The target was an acylphosphatase from an unclassified member of the Rickettsiales, and the sequence used may represent one domain of the protein. The binder was a 113-residue nanobody, numbered here sequentially along its chain rather than by an antibody convention. All structures and binding outcomes were predicted by computation, and none was measured.

Target sequence: MIRKRRNLKCTIFGKVQGVGFRAWVRKNAIKKNIYGWVMNNENGTVELEANGNDYELEGFLDDLKKGSFFSTVKKVEYKYIKFRKLDNFKIVTN

Starting nanobody: DVQLQASGGGSVQAGGSLRLSCVASQNILSFFGMGWYRQVPGSQRERVALITNEVSIYAGSVEGRFTISRDNAKNSIYLQMNNLKPEDSAVYYCRAIRNPDYWGQGTQVTVSS

A model of the two together, with the target as the first chain:
Amino acid sequence: MIRKRRNLKCTIFGKVQGVGFRAWVRKNAIKKNIYGWVMNNENGTVELEANGNDYELEGFLDDLKKGSFFSTVKKVEYKYIKFRKLDNFKIVTN
Amino acid sequence: DVQLQASGGGSVQAGGSLRLSCVASQNILSFFGMGWYRQVPGSQRERVALITNEVSIYAGSVEGRFTISRDNAKNSIYLQMNNLKPEDSAVYYCRAIRNPDYWGQGTQVTVSS
């Protein structure tokens, strides 16, 4: 069975900058075969785009809601967006 | 010292297109990325698009309508703006990311109904 890939756009609120969170996100994305990018926003949030199948994205969202050991995730806002092909999972400097 | 020269702004009717250009005085491969920001009077400057060696990123309000691109040989980035709306009216600024705050002078975009 071929599983369709979809694109998810997330904004993550909490203590999520300066605590290794983006590296943790990338590590989890790679483990789940998710492509995309993650970036710190000026307002203290973390923004990301994730491409994967429904199962991979669901697990990835659960990880984001829990956060890393050193972070505090208060909220994950997310929506599905138009598909686009992405390669690897990158940390973007802003 | 890095200088960024933005151009291509102007007035256009809603639904129209404009192409912004930004030329850097140095090799743009030396930057972590470059981007376009916009500001209306009384508001904070907002990110419109960002381009790195690996990915392009867009604000949700412009996704599907705007395209950022890069020409390394010309030390330039561009913003193709299609299906323009009155809410796109702003001063548009080019940014080069290396240490914060390499910014161009800005170019005015005005979209009328």

The target site comprised strand residues Lys9, Trp37, Met39, Asn41, Glu47, Lys90, Ile91 and Val92, and loop residues Glu42, Arg84, Leu86, Asp87, Thr93 and Asn94. The starting nanobody, which served as the initial lead, met it through all three CDRs and framework residues Tyr37 and Arg47. Each design added mutations to the current lead.

The first design, F31L with D101K, was predicted to perform worse against the target than the starting nanobody. Neither position 31 in CDR1 nor position 101 in CDR3 touched the target consistently before or after mutation, so the contacts did not explain the decline.

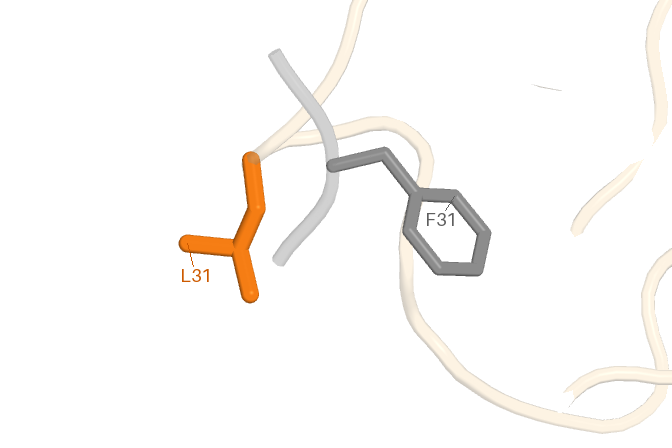
Close-up of F31L, with no target residue near enough to draw; close-ups show old side chains in gray, new ones in orange and target residues in blue. Dashes in these pictures mark polar contacts in a single prediction; some don't hold up in repeat predictions, and the text doesn't count them.

With E54Y, I57M and R95N, predicted affinity appeared far lower than that of the current lead, and no reliable binding pose emerged. In CDR2, Glu54 had rested against target Lys90, and Ile57 against target Trp37, Met39 and Val92. Arg95 in CDR3 had hydrogen-bonded to target Asn94. Three contacts were disturbed together, so no single mutation could be blamed.

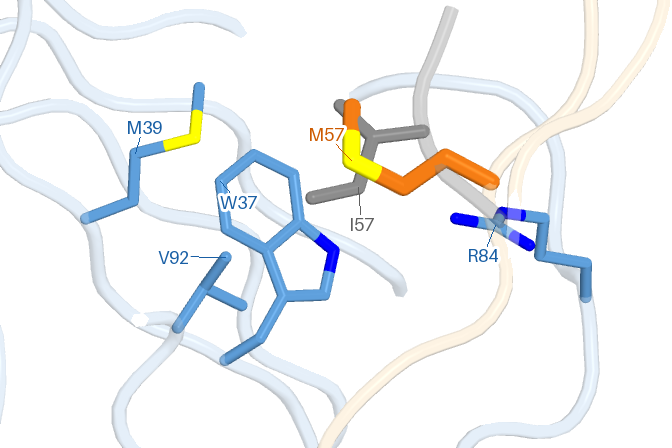
I57M with target Trp37, Met39, Arg84 and Val92.

The affinity of the S56N, R95D design was estimated to be far below that of the current lead. Ser56 in CDR2 had bonded through its backbone to target Arg84, and Arg95 to target Asn94, but the variant could not be placed with confidence. Shortening residue 95 and reversing its charge near target Glu42 was a plausible cause, although it was not tested alone.

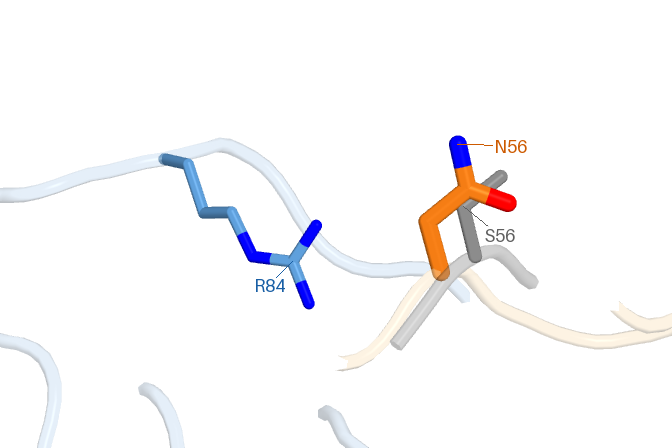
S56N with target Arg84.

Together, F32Q, G33T and S56T seemed to help binding in the model, and this design became the current lead. In CDR1, Gln32 replaced the packing of phenylalanine on target Thr93 with a hydrogen bond, while Thr33 bonded to the Thr93 backbone, where glycine had made no stable contact. Thr56 kept the backbone bond to target Arg84 and added another. Binder Leu50 also gained packing on target Met39 and binder Glu54 a salt bridge with target Lys90, although binder Arg95 lost its bond to Asn94. The added polar pairings probably suited these loop residues, but the credit could not be divided.

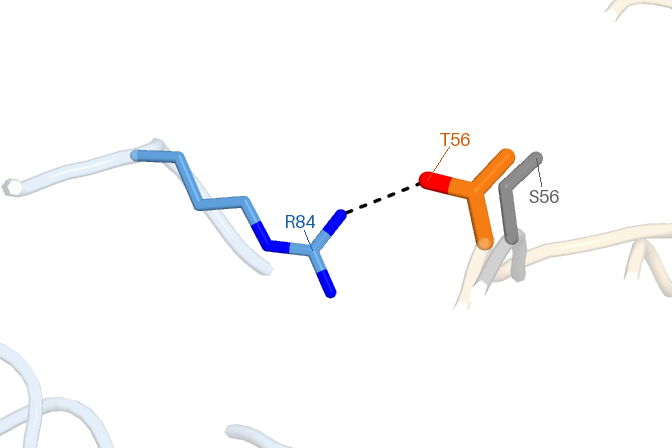
S56T with target Arg84.

According to the model, I57K probably lowered affinity sharply, and it left no credible pose. Ile57 had occupied the hydrophobic patch formed by target Trp37, Met39 and Val92. Lysine presumably fitted poorly there because its charged tip is costly to remove from water.

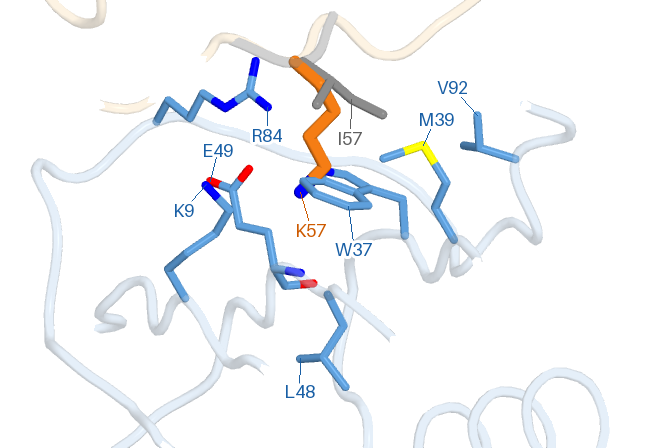
I57K, laid onto the earlier design's pose, with target Lys9, Trp37, Met39, Arg84, Val92 and neighboring residues.

The design combining I97P and D101K had higher predicted affinity and became the current lead. Pro97 gave up the packing of isoleucine on target Asn94, and position 101 still made no lasting contact. The gains lay elsewhere, as binder Leu50 met target Asn94 and binder Arg95 formed a salt bridge with target Glu42. Proline may have constrained CDR3 favorably, or the more positive loop may have suited Glu42. D101K had also been part of the first design, so its own effect remained uncertain.

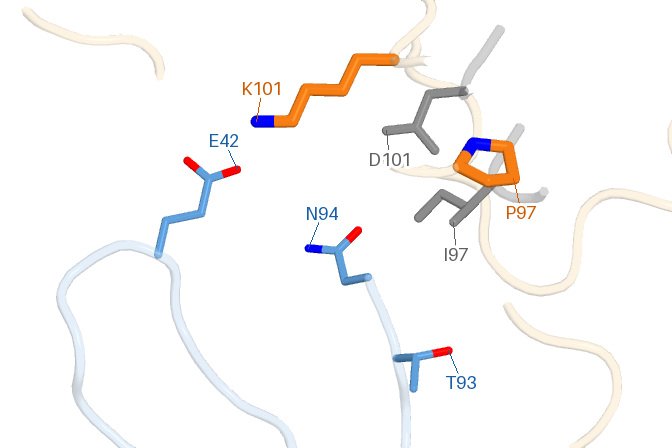
I97P and D101K with target Glu42, Thr93 and Asn94.

Against the target, the T33K, V55L form was predicted to perform far worse than the current lead. Lys33 still lay against target Asn94 but lost the bond to the Thr93 backbone. In CDR2, Leu55 packed against target Trp37 and Lys90, whereas valine had only grazed Lys90 and Val92. Binder Tyr37 and Leu50 both lost contact with Asn94, and binder Ile57 with Val92, suggesting that the larger side chains unseated their neighbors.

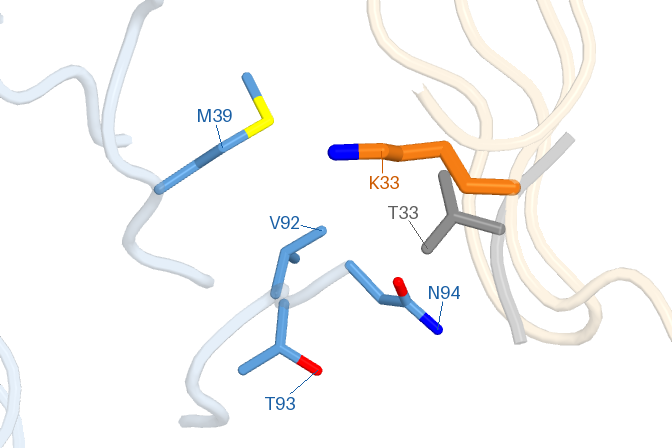
T33K with target Met39, Val92, Thr93 and Asn94.

For E54G with R98L, modelled affinity appeared lower than that of the current lead. Gly54 only brushed target Asp87 and Lys90, having no side chain to pack as glutamate had, and Leu98 in CDR3 lost the contact of arginine with target Asn94. Binder Asn53 gained a backbone bond to Lys90, but this apparently did not offset the losses, which included the Asn94 contacts of binder Tyr37 and Leu50.

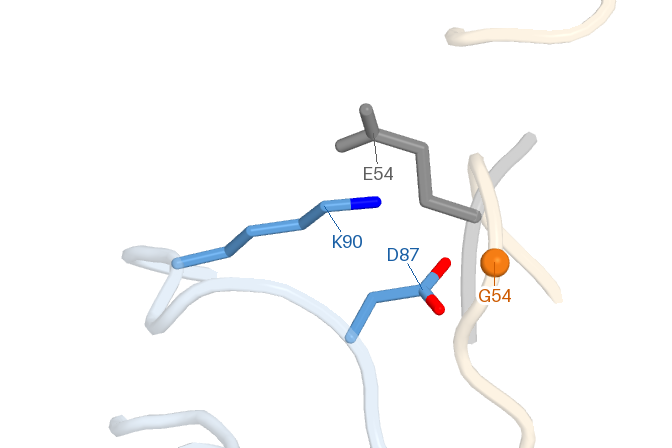
E54G with target Asp87 and Lys90.

The affinity of the T33V, I57V, Y58K design was estimated to be far below that of the current lead, and its pose was unresolved. Valine at 33 lacked the hydroxyl available for bonding to target Thr93, and valine at 57 offered one carbon fewer to the hydrophobic patch. Lys58 put a positive charge where tyrosine had skimmed target Lys9. Any of these could have contributed.

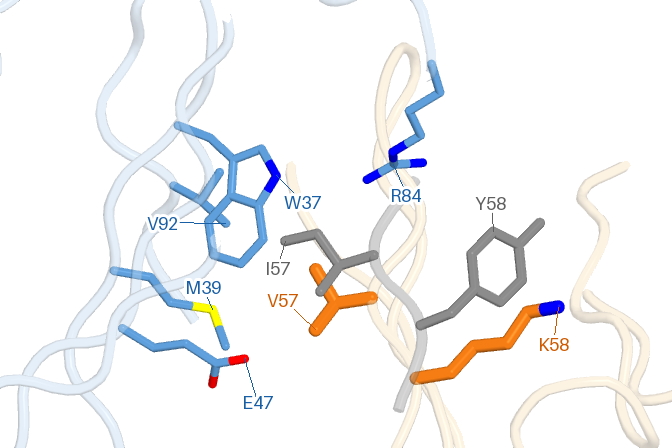
I57V and Y58K with target Trp37, Met39, Glu47, Arg84 and Val92.

The pair L50R and R98K seemed to hurt predicted binding severely. Leu50 in CDR2 had packed against target Met39 and Asn94, whereas arginine offered only a hydrogen bond to Asn94. Lys98 made no persistent contact, and binder Tyr37 lost its own Asn94 bond. Trading nonpolar packing on methionine for a long, charged side chain was the likelier cause.

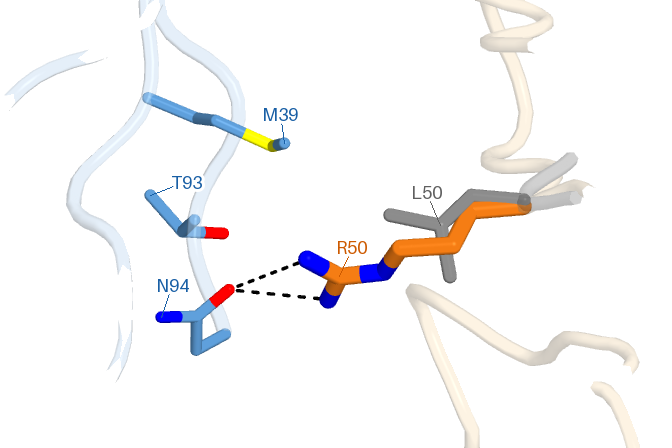
L50R with target Met39, Thr93 and Asn94.

In the model, R98Y probably left affinity about unchanged, and it was not carried forward. Tyrosine lost the packing of arginine on target Asn94, which suggested that this contact was dispensable and that the earlier two declines involving position 98 owed more to the accompanying mutations.

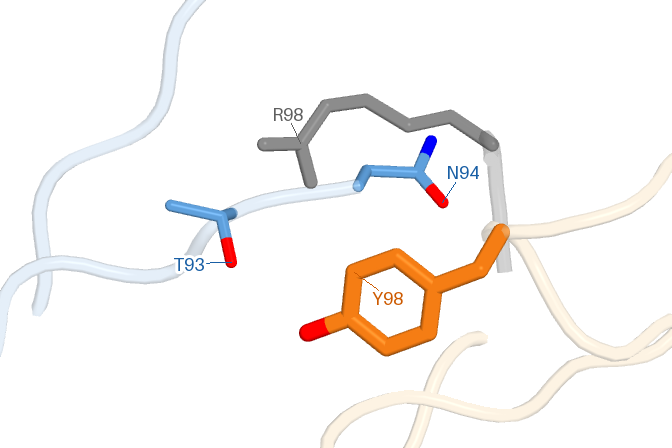
R98Y with target Thr93 and Asn94.

The reversion T33G gave far lower predicted affinity than the current lead. Glycine lost both the bond to the backbone of target Thr93 and the packing on Asn94. Binder Arg47 also took the place of Leu50 against target Met39. This single mutation showed that Thr33 mattered in this lead, probably by anchoring CDR1 to the end of the target chain.

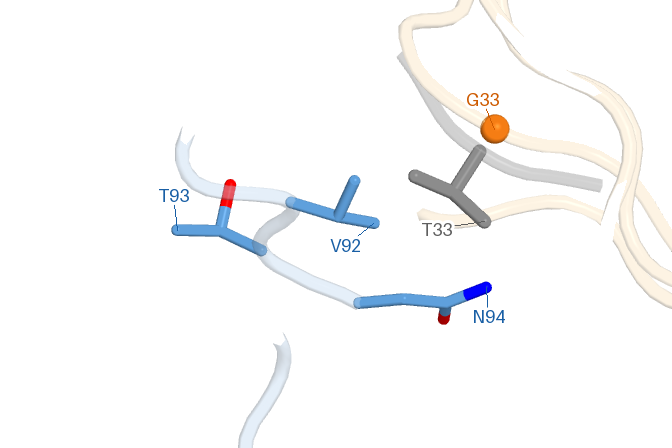
T33G with target Val92, Thr93 and Asn94.

The E54V form was predicted to perform better against the target and became the current lead. Valine kept the packing on target Lys90 and also reached Val92, plausibly extending the hydrophobic contact area of CDR2. The pose shifted, and binder Tyr37 and Leu50 lost their contacts with target Asn94. Binder Arg47 lost its bond to target Asn41 and approached the like-charged Lys9. The nonpolar fit apparently outweighed these costs.

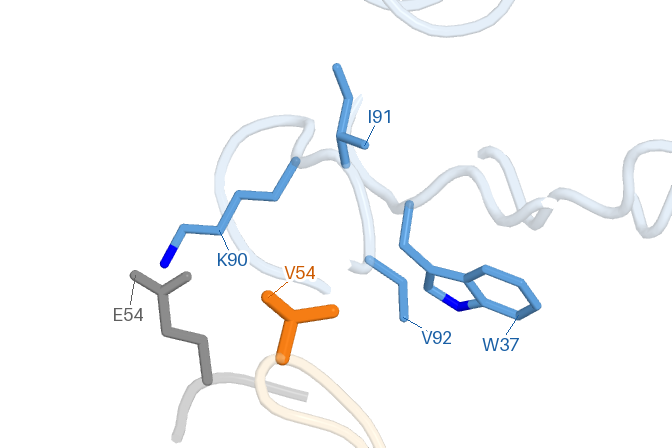
E54V with target Trp37, Lys90, Ile91 and Val92.

With V55P, R98T and P100F, predicted affinity appeared far lower than that of the current lead, and no dependable pose was found. Val55 had rested on target Trp37, while CDR3 positions 98 and 100 had no regular target contacts. Proline may have distorted CDR2, although removing proline from CDR3 could also have mattered.

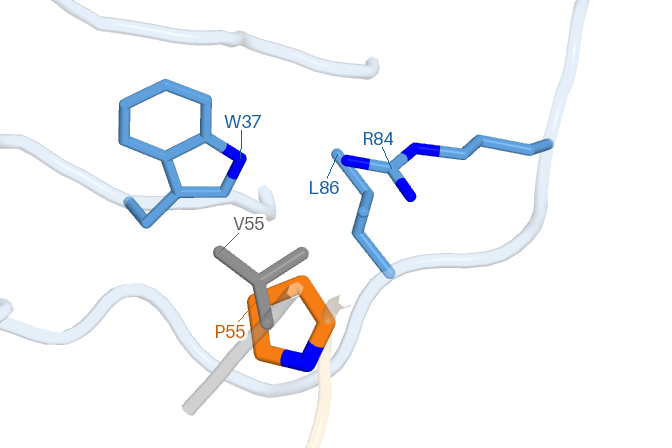
V55P with target Trp37, Arg84 and Leu86.

The affinity of the T33Q design was estimated to be close to that of the current lead, which was retained. In the shifted pose, Thr33 only lightly touched target Val92, Thr93 and Asn94. Glutamine packed against Val92 and bonded to the Thr93 backbone, but binder Gln32 lost its bond to Thr93, so the effects may have cancelled.

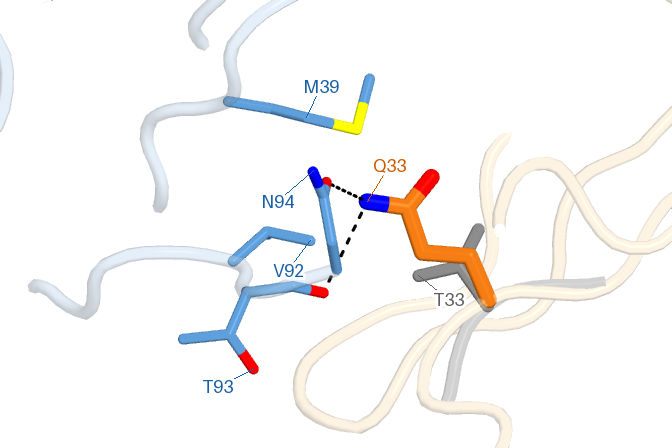
T33Q with target Met39, Val92, Thr93 and Asn94.

The combination of T56N and R98G seemed to help binding in the model and became the current lead. Asn56 preserved the backbone bond to target Arg84, and position 98 remained out of contact. Around target Asn94, binder Thr33 gained packing, Arg95 a hydrogen bond and Lys101 a bond to the backbone. Glycine may have let CDR3 settle closer, though neither mutation was isolated. The tolerance of Asn56 also pointed to R95D as the cause of the third design's decline.

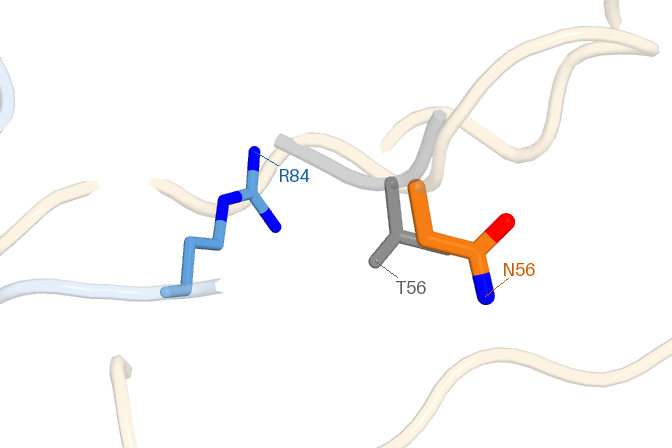
T56N with target Arg84.

According to the model, I57Q probably reduced affinity greatly. Glutamine stayed against target Trp37 but lost Met39. Binder Tyr37 gained a bond to target Glu42, and binder Arg47 bonded to target Asn41 and left Lys9, yet these changes did not compensate. As with lysine, a polar side chain appeared ill suited to this patch.

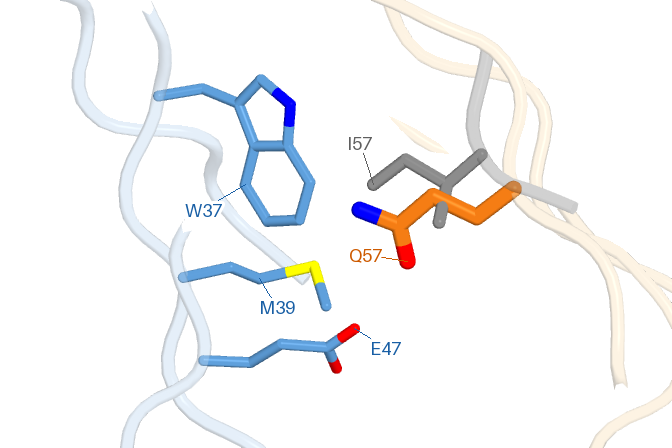
I57Q with target Trp37, Met39 and Glu47.

The design carrying V55S, N56Y and K101Y had far lower predicted affinity than the current lead. Ser55 exchanged packing on target Trp37 for a hydrogen bond to Arg84, while Tyr56 kept the backbone bond to Arg84. Tyr101 lay against target Glu42 and Asn94 but lost the bond to the Asn94 backbone. Binder Asn53 gained a bond to the backbone of target Thr93, and binder Val54 reached Trp37. The new contacts evidently did not make up for those lost, though no one mutation could be singled out.

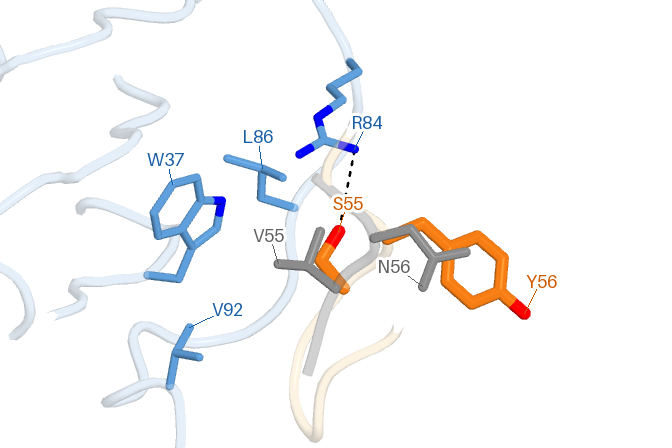
V55S and N56Y with target Trp37, Arg84, Leu86 and Val92.

The best design overall was therefore the lead obtained with T56N and R98G. Relative to the starting nanobody it carried F32Q, G33T, E54V, S56N, I97P, R98G and D101K. It was predicted to bind far better, with a confidently modelled interface.

Final nanobody: DVQLQASGGGSVQAGGSLRLSCVASQNILSFQTMGWYRQVPGSQRERVALITNVVNIYAGSVEGRFTISRDNAKNSIYLQMNNLKPEDSAVYYCRAPGNPKYWGQGTQVTVSS

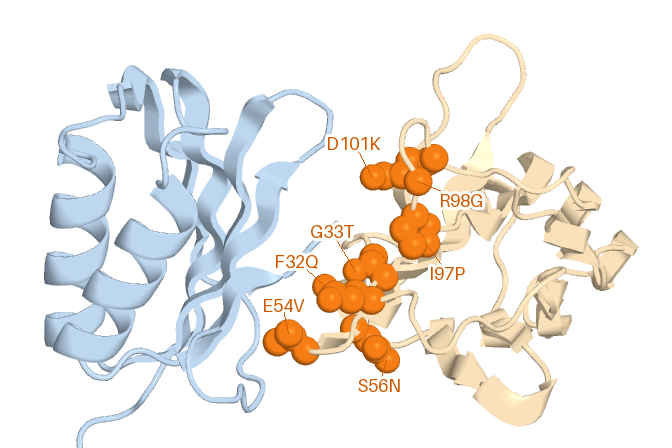
The final complex, with the target in pale blue, the binder in pale orange and side chains that differ from the start as orange spheres.

The predictions favored a nonpolar CDR2 surface over target Trp37, Met39, Lys90 and Val92, supplied by binder Leu50, Val54, Val55 and Ile57, with Thr52 also packing on Val92. Isoleucine at 57 had the clearest support, since every design replacing it fared far worse. Around this core, the predictions favored neutral hydrogen-bonding side chains at binder positions 32 and 33 for target Thr93, with threonine or glutamine serving at 33. Position 56 bonded to target Arg84 through its backbone and accepted serine, threonine or asparagine. Positive residues completed the interface: binder Arg47 paired with target Glu47, Arg95 with Glu42 and Asn94, and Lys101 with the Asn94 backbone. Position 98 needed no target contact.

The predictions argued against a polar or charged residue at binder position 57 and against glycine at 33. Less certainly, because these mutations came in combinations, they also disfavored arginine at 50, glycine at 54 and replacement of Val55 or Arg95.